Substitutions in a minibinder against a Sulfobacillus PTS EIIA protein

The target was a PTS EIIA type-4 domain-containing protein from Sulfobacillus.

Target sequence: MTGILLVSHSKQLAEGLAQLLHGVAGEDLLIETVGGMKTLGVDATMVLEGVDDLTDLGCTTILIFGDLGSAFLAAETARDLMQGSVDIRVVDAPFVEGSLAACMVLSMGSSAEEAITAAEEAYQIRKR

Starting binder: PSAEFVEALLDFVIRHLEAGGGPVSASFDEEYNRVKREFAADEEVDDAELFREMDALIDRRIPDPELRRQAKKAVAQALAMRMLMGPGAR

Every structure and effect reported here was computed, not measured.

1. Our calculations indicated that Asp29Ala/Glu30Arg/Lys73His/Gln77Glu favored complex formation, and it became the best design so far. On binder helix 4, Lys73 had formed a salt bridge with target Glu114. His73 still packed there, and added contact with target Val105 and a hydrogen bond to Ser110. That may have outweighed placing Glu77 near the like-charged target Glu121 and losing contacts from binder Ala48 and Arg52 to target Val24 and Gly23. Positions 29 and 30 lay outside the interface, and no substitution was tested alone.

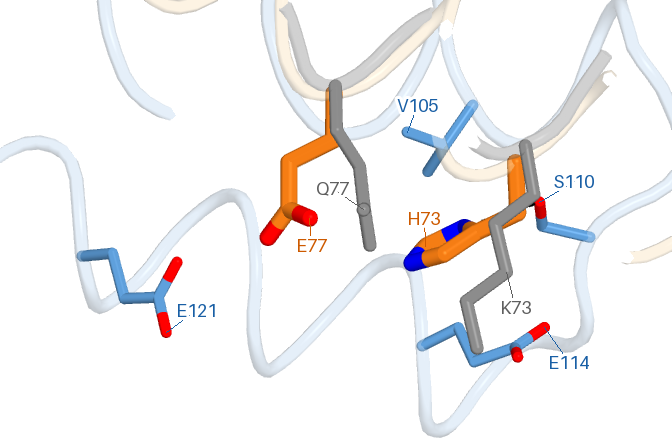
Lys73His and Gln77Glu, with old side chains gray, new ones orange, and target Val105, Ser110, Glu114 and Glu121 blue. The close-ups each come from a single predicted structure, whose polar contacts are dashed; the text goes by what most predictions agree on, which may be fewer bonds.

2. Our model estimated that His73Ile/Met81Trp greatly diminished binding, leaving no reliable placement for the binder. Isoleucine cannot replace histidine's hydrogen bond to target Ser110, and tryptophan may have been too bulky where Met81 had met target Ile125.

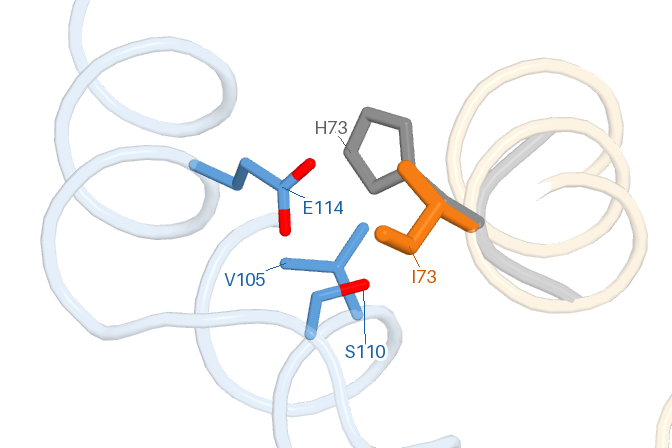
His73Ile, overlaid on the earlier pose, with target Val105, Ser110 and Glu114.

3. Phe51Tyr/Ala76Leu/Ala89Gln appeared to impair predicted binding, and the binder sat differently. On helix 3, Phe51 had touched target Ala25, Met104 and Met108; tyrosine kept only Met108. Leu76 met target Ala101 and Val105 instead of Val105 and Met108, while loop residue 89 lost target Arg128. The larger side chains may have forced the shift.

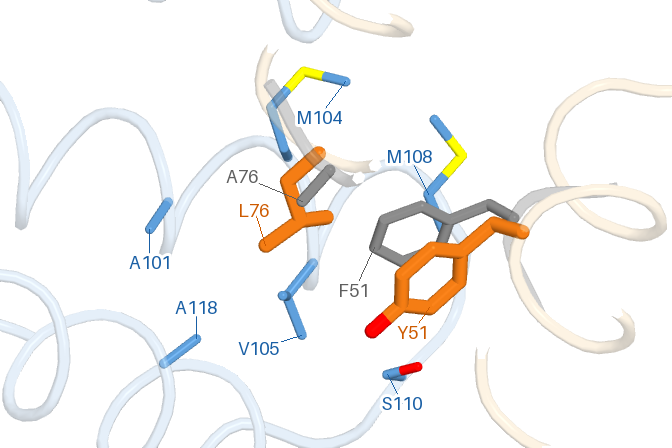
Phe51Tyr and Ala76Leu, with the old binder overlaid on the new pose, near target Ala101, Met104, Val105 and Met108.

4. The predicted affinity of Asn33Asp/Pro63Ser/Ala78Gly came out ahead of the best design so far, and this variant was carried forward. The positions, in helix 2, a loop and helix 4, had no consistent target contact before or after, so contacts did not explain the gain.

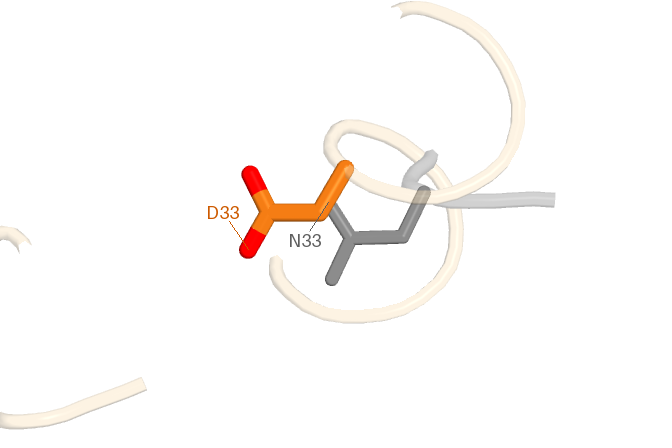
Asn33Asp, with no target residue close enough to draw.

5. As for Lys72Gln/Glu77Ala/Met85Ile, it was predicted to bind much more loosely, with no dependable complex. Binder Lys72 had rested against target Met108, and Met85 against target Ile125. Disturbing these flexible side chains may have cost more than was gained by removing a negative charge near target Glu121.

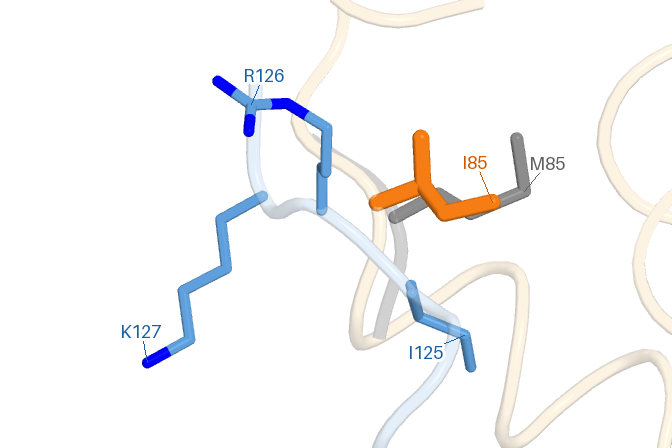
Met85Ile beside target Ile125, Arg126 and Lys127.

6. The prediction for His73Met/Leu84Met was a large setback, and the binder's position became uncertain. Leu84, on helix 4, had fitted against target Glu97, Ala122 and Ile125. Methionine is also hydrophobic but may have lacked the branched shape for that site, and at 73 it probably gave up the hydrogen bond to target Ser110.

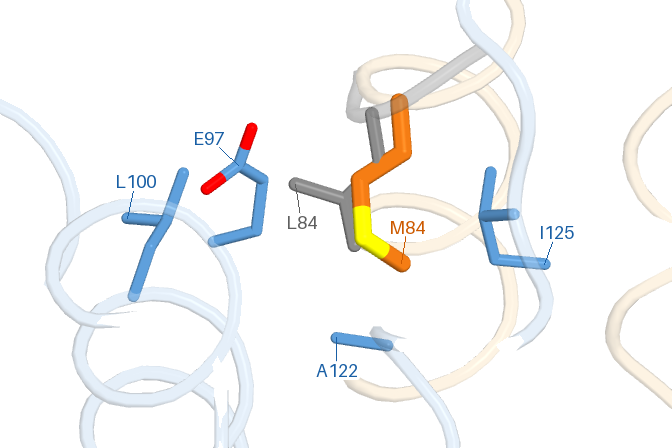
Leu84Met, overlaid on the earlier pose, with target Glu97, Leu100, Ala122 and Ile125.

7. Our calculations indicated that Lys72Leu/His73Lys strongly disfavored complex formation, and no clear arrangement emerged. The starting binder had docked with Lys73, so that reversion alone seemed an incomplete explanation. Replacing Lys72 against target Met108 may have compounded the loss of histidine's contacts.

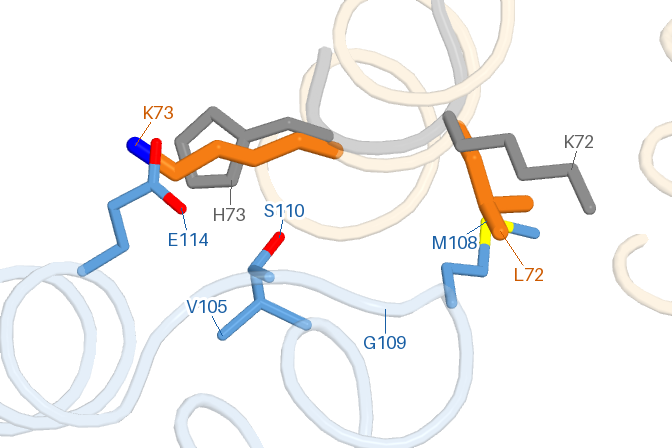
Lys72Leu and His73Lys, overlaid on the earlier pose, with target Val105, Met108, Ser110 and Glu114.

8. Our model estimated that Ala48Arg/Arg69Lys/Ala89Leu diminished binding. Arg48 reached target Gly23 as well as Val24, and Leu89 reached target Arg126 as well as Arg128. However, Lys69 dropped arginine's salt bridge to target Glu114, binder Phe51 and Leu84 lost target Ala25 and Ala122 respectively, and binder Gly86 moved its backbone hydrogen bond from target Lys127 to Arg126. The new peripheral contacts apparently did not repay those losses.

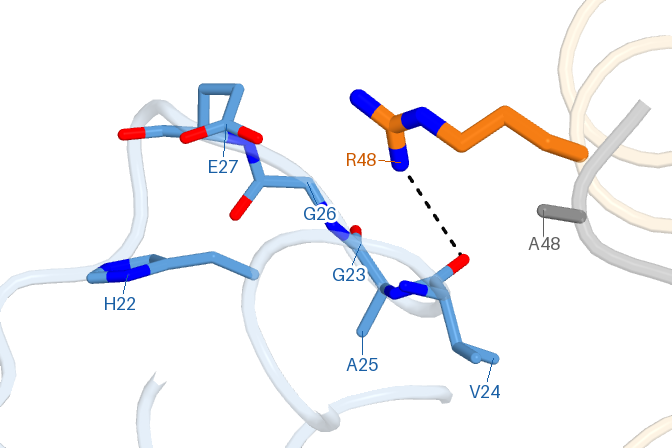
Ala48Arg beside target Gly23, Val24 and Ala25.

9. Ala48Ser/Phe51Tyr/Asp55Ser appeared to impair predicted binding severely, with no trustworthy docking. On helix 3, Ala48 had touched target Val24, Phe51 had met target Ala25, Met104, Ser107 and Met108, and Asp55 had also leaned on Met108. Three new hydroxyl groups may have suited this largely nonpolar surface poorly.

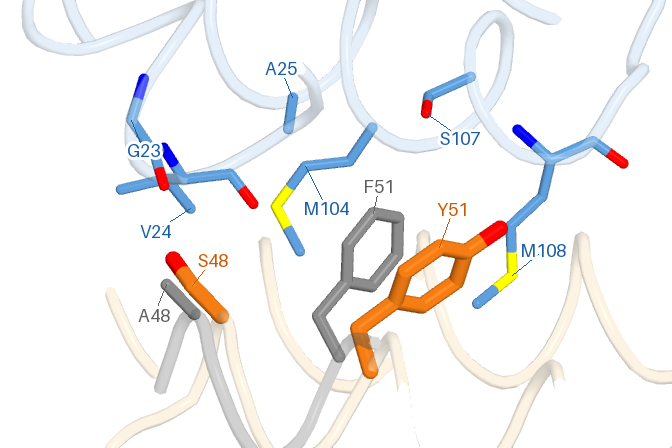
Ala48Ser and Phe51Tyr, overlaid on the earlier pose, with target Val24, Ala25, Met104 and Met108.

10. The computed affinity of Phe51Ile/Ala80Phe came out behind the best design so far. Ile51 kept target Met104 and Met108 but lost Ala25 and Ser107. On helix 4, Phe80 added target Glu97 and Leu100 to alanine's contacts with Ala101 and Met104. Other contacts rearranged, and the backbone hydrogen bond to target Lys127 disappeared, suggesting that the altered shapes disturbed the wider fit.

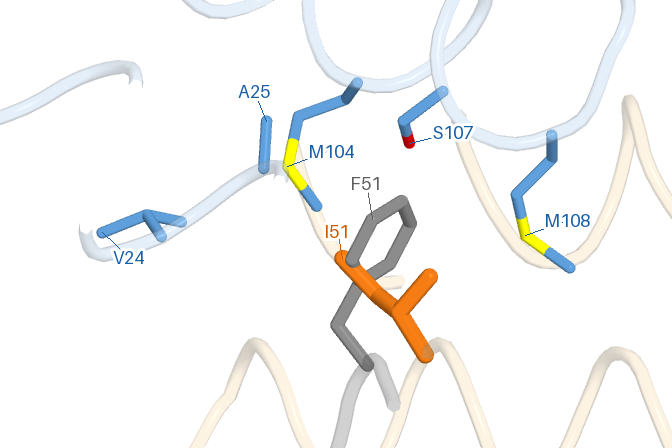
Phe51Ile beside target Ala25, Met104, Ser107 and Met108.

11. With Asp55Met/Ala80Gly, modelled binding was much looser, and the binder could not be placed with confidence. Glycine removed the methyl group that had faced target Ala101 and Met104, and may have destabilized helix 4. Its effect could not be separated from replacing Asp55 beside target Met108.

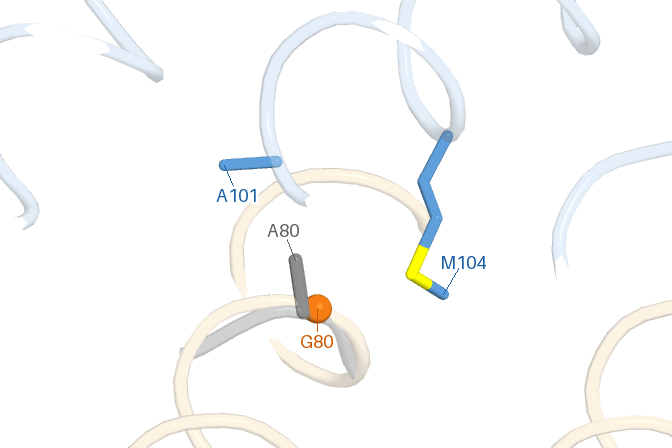
Ala80Gly, overlaid on the earlier pose, with target Ala101 and Met104.

12. Val24Arg/Asp55Gln/Ala80Leu amounted to a major predicted setback, with no reliable complex. The binder's own Val24, on helix 2, had made no lasting target contact, so arginine there may have affected the fold. Leucine may have crowded target Ala101 and Met104, while glutamine changed a neighbor of target Met108.

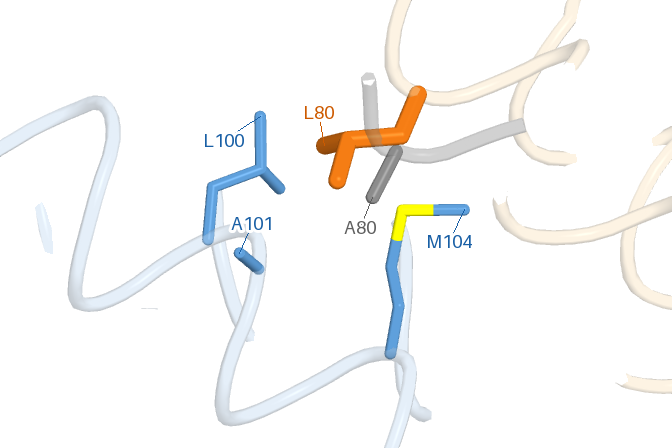
Ala80Leu beside target Leu100, Ala101 and Met104.

13. Our calculations indicated that Arg69Leu/Ala76Lys strongly disfavored complex formation, leaving the geometry unresolved. Leucine could not keep the salt bridge to target Glu114. Lysine put a long, charged side chain where alanine had nestled against target Val105 and Met108, probably a poor match in both size and polarity.

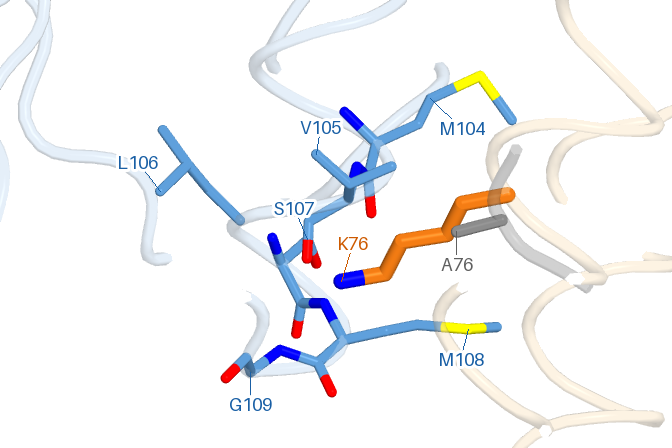
Ala76Lys, overlaid on the earlier pose, with target Met104, Val105 and Met108.

14. Our model estimated that Ala48Phe/Ala76Trp/Gly86Tyr sharply diminished binding, and it found no convincing pose. Aromatic rings may not have fitted where the alanines had met target Val24, Val105 and Met108. Replacing glycine may also have restricted the loop that hydrogen-bonded to target Lys127.

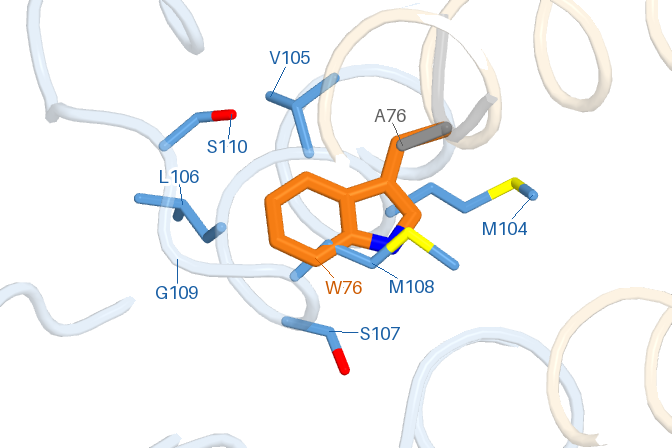
Ala76Trp, overlaid on the earlier pose, with target Val105, Met108 and Ser110.

15. Glu7Asp/Val45Ile appeared to improve predicted binding and became the best design so far. Both were conservative substitutions, in helix 1 and a loop. Neither position steadily touched the target before or after, so the contacts offered no explanation.

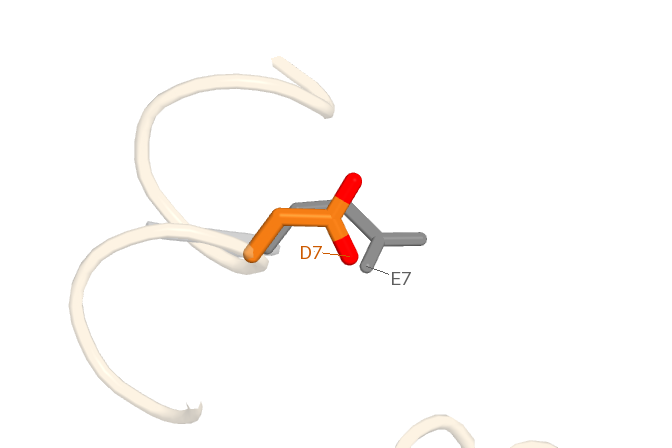
Glu7Asp, with no target residue near enough to show.

16. The predicted affinity of Ser27Ala/Ala56Arg/Gln70Arg came out about even with the best design so far, and the variant was not kept. These positions on helices 2, 3 and 4 stayed out of the interface, consistent with their tolerating the change.

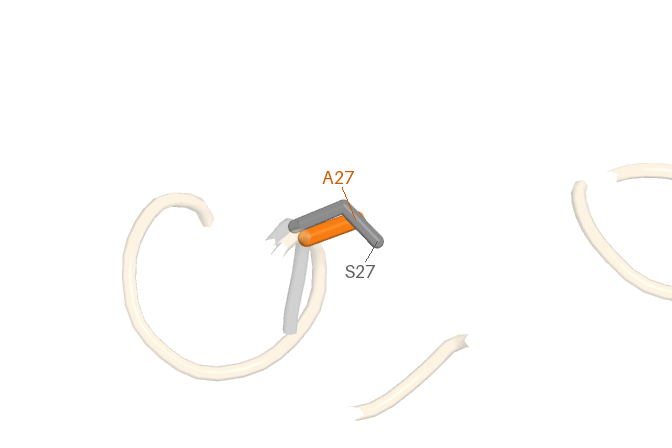
Ser27Ala, with no target residue within drawing range.

17. As for Phe51Leu/His73Tyr/Ala76Trp/Met81Phe, it was predicted to bind far more loosely, in a different pose. Tyr73 left target Val105, Ser110 and Glu114 for Ala101, Ala122 and Ile125, hydrogen-bonding to the backbone of Ala118 and Ala122. Trp76 gained neighbors but lost target Met108, Leu51 kept only the two target methionines, and Phe81 lost target Ala118 and Ile125. Added bulk may have displaced helix 4.

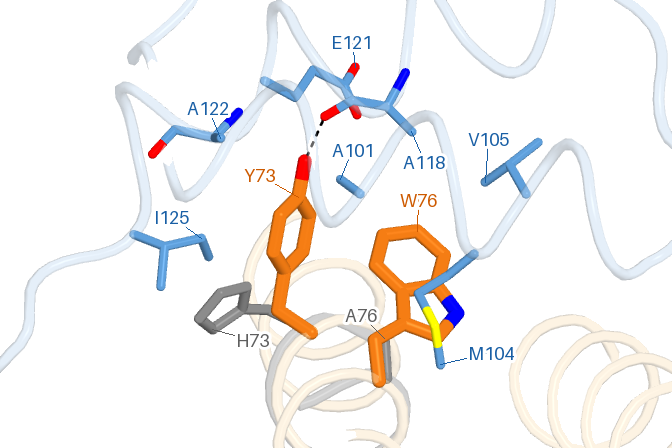
His73Tyr and Ala76Trp, with the old binder overlaid on the new pose, near target Ala101, Val105, Ala118 and Ala122.

18. The computed result for Ser25Asp/Lys72Leu/Leu84Ile was a large setback, with no well-defined complex. Binder Ser25 had been outside the interface, whereas Lys72 had touched target Met108, and Leu84 target Glu97, Ala122 and Ile125. Isoleucine branches closer to the backbone and may have fitted poorly, although Lys72Leu had also appeared in variant 7.

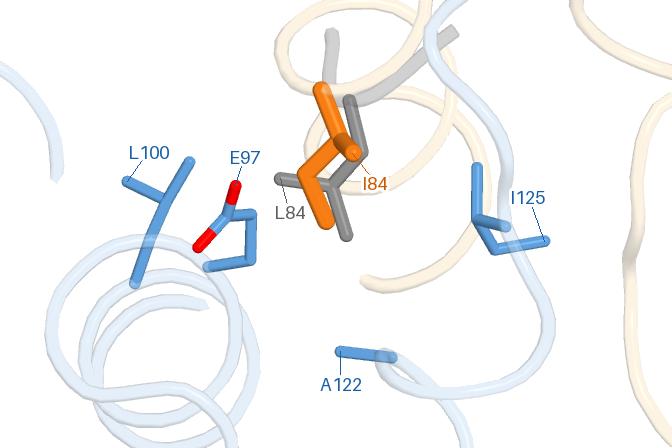
Leu84Ile beside target Glu97, Leu100, Ala122 and Ile125.

The best design overall was variant 15, which also carried the substitutions from variants 1 and 4. It was predicted to bind far better than the start, with a confidently modelled interface.

Final binder: PSAEFVDALLDFVIRHLEAGGGPVSASFAREYDRVKREFAADEEIDDAELFREMDALIDRRISDPELRRQAKHAVAEGLAMRMLMGPGAR

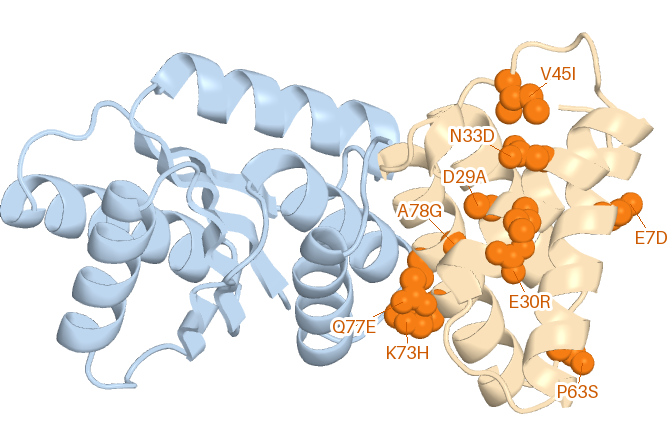
The final complex, with the target pale blue, the binder pale orange and side chains that differ from the start as orange spheres.

The predictions favored a binder whose helices 3 and 4 covered the target's hydrophobic patch around Met104, Val105 and Met108. That meant phenylalanine at 51, small alanines at 48, 76 and 80, and nonpolar Val75 and Met83, with Asp55 and Lys72 flanking target Met108. Histidine at 73 combined packing with a hydrogen bond to target Ser110. Binder Met81, Leu84 and Met85 supplied hydrophobic contact with target Ile125, and Gly86 paired with the backbone of target Lys127.

The predictions disfavored variants that enlarged those alanines, put glycine at 80, or replaced Phe51, Lys72, His73 or Leu84, even when new contacts formed. Two of the three gains came from positions away from the interface, which made those worth exploring too. Because substitutions always came in groups, each single-position preference remained an inference.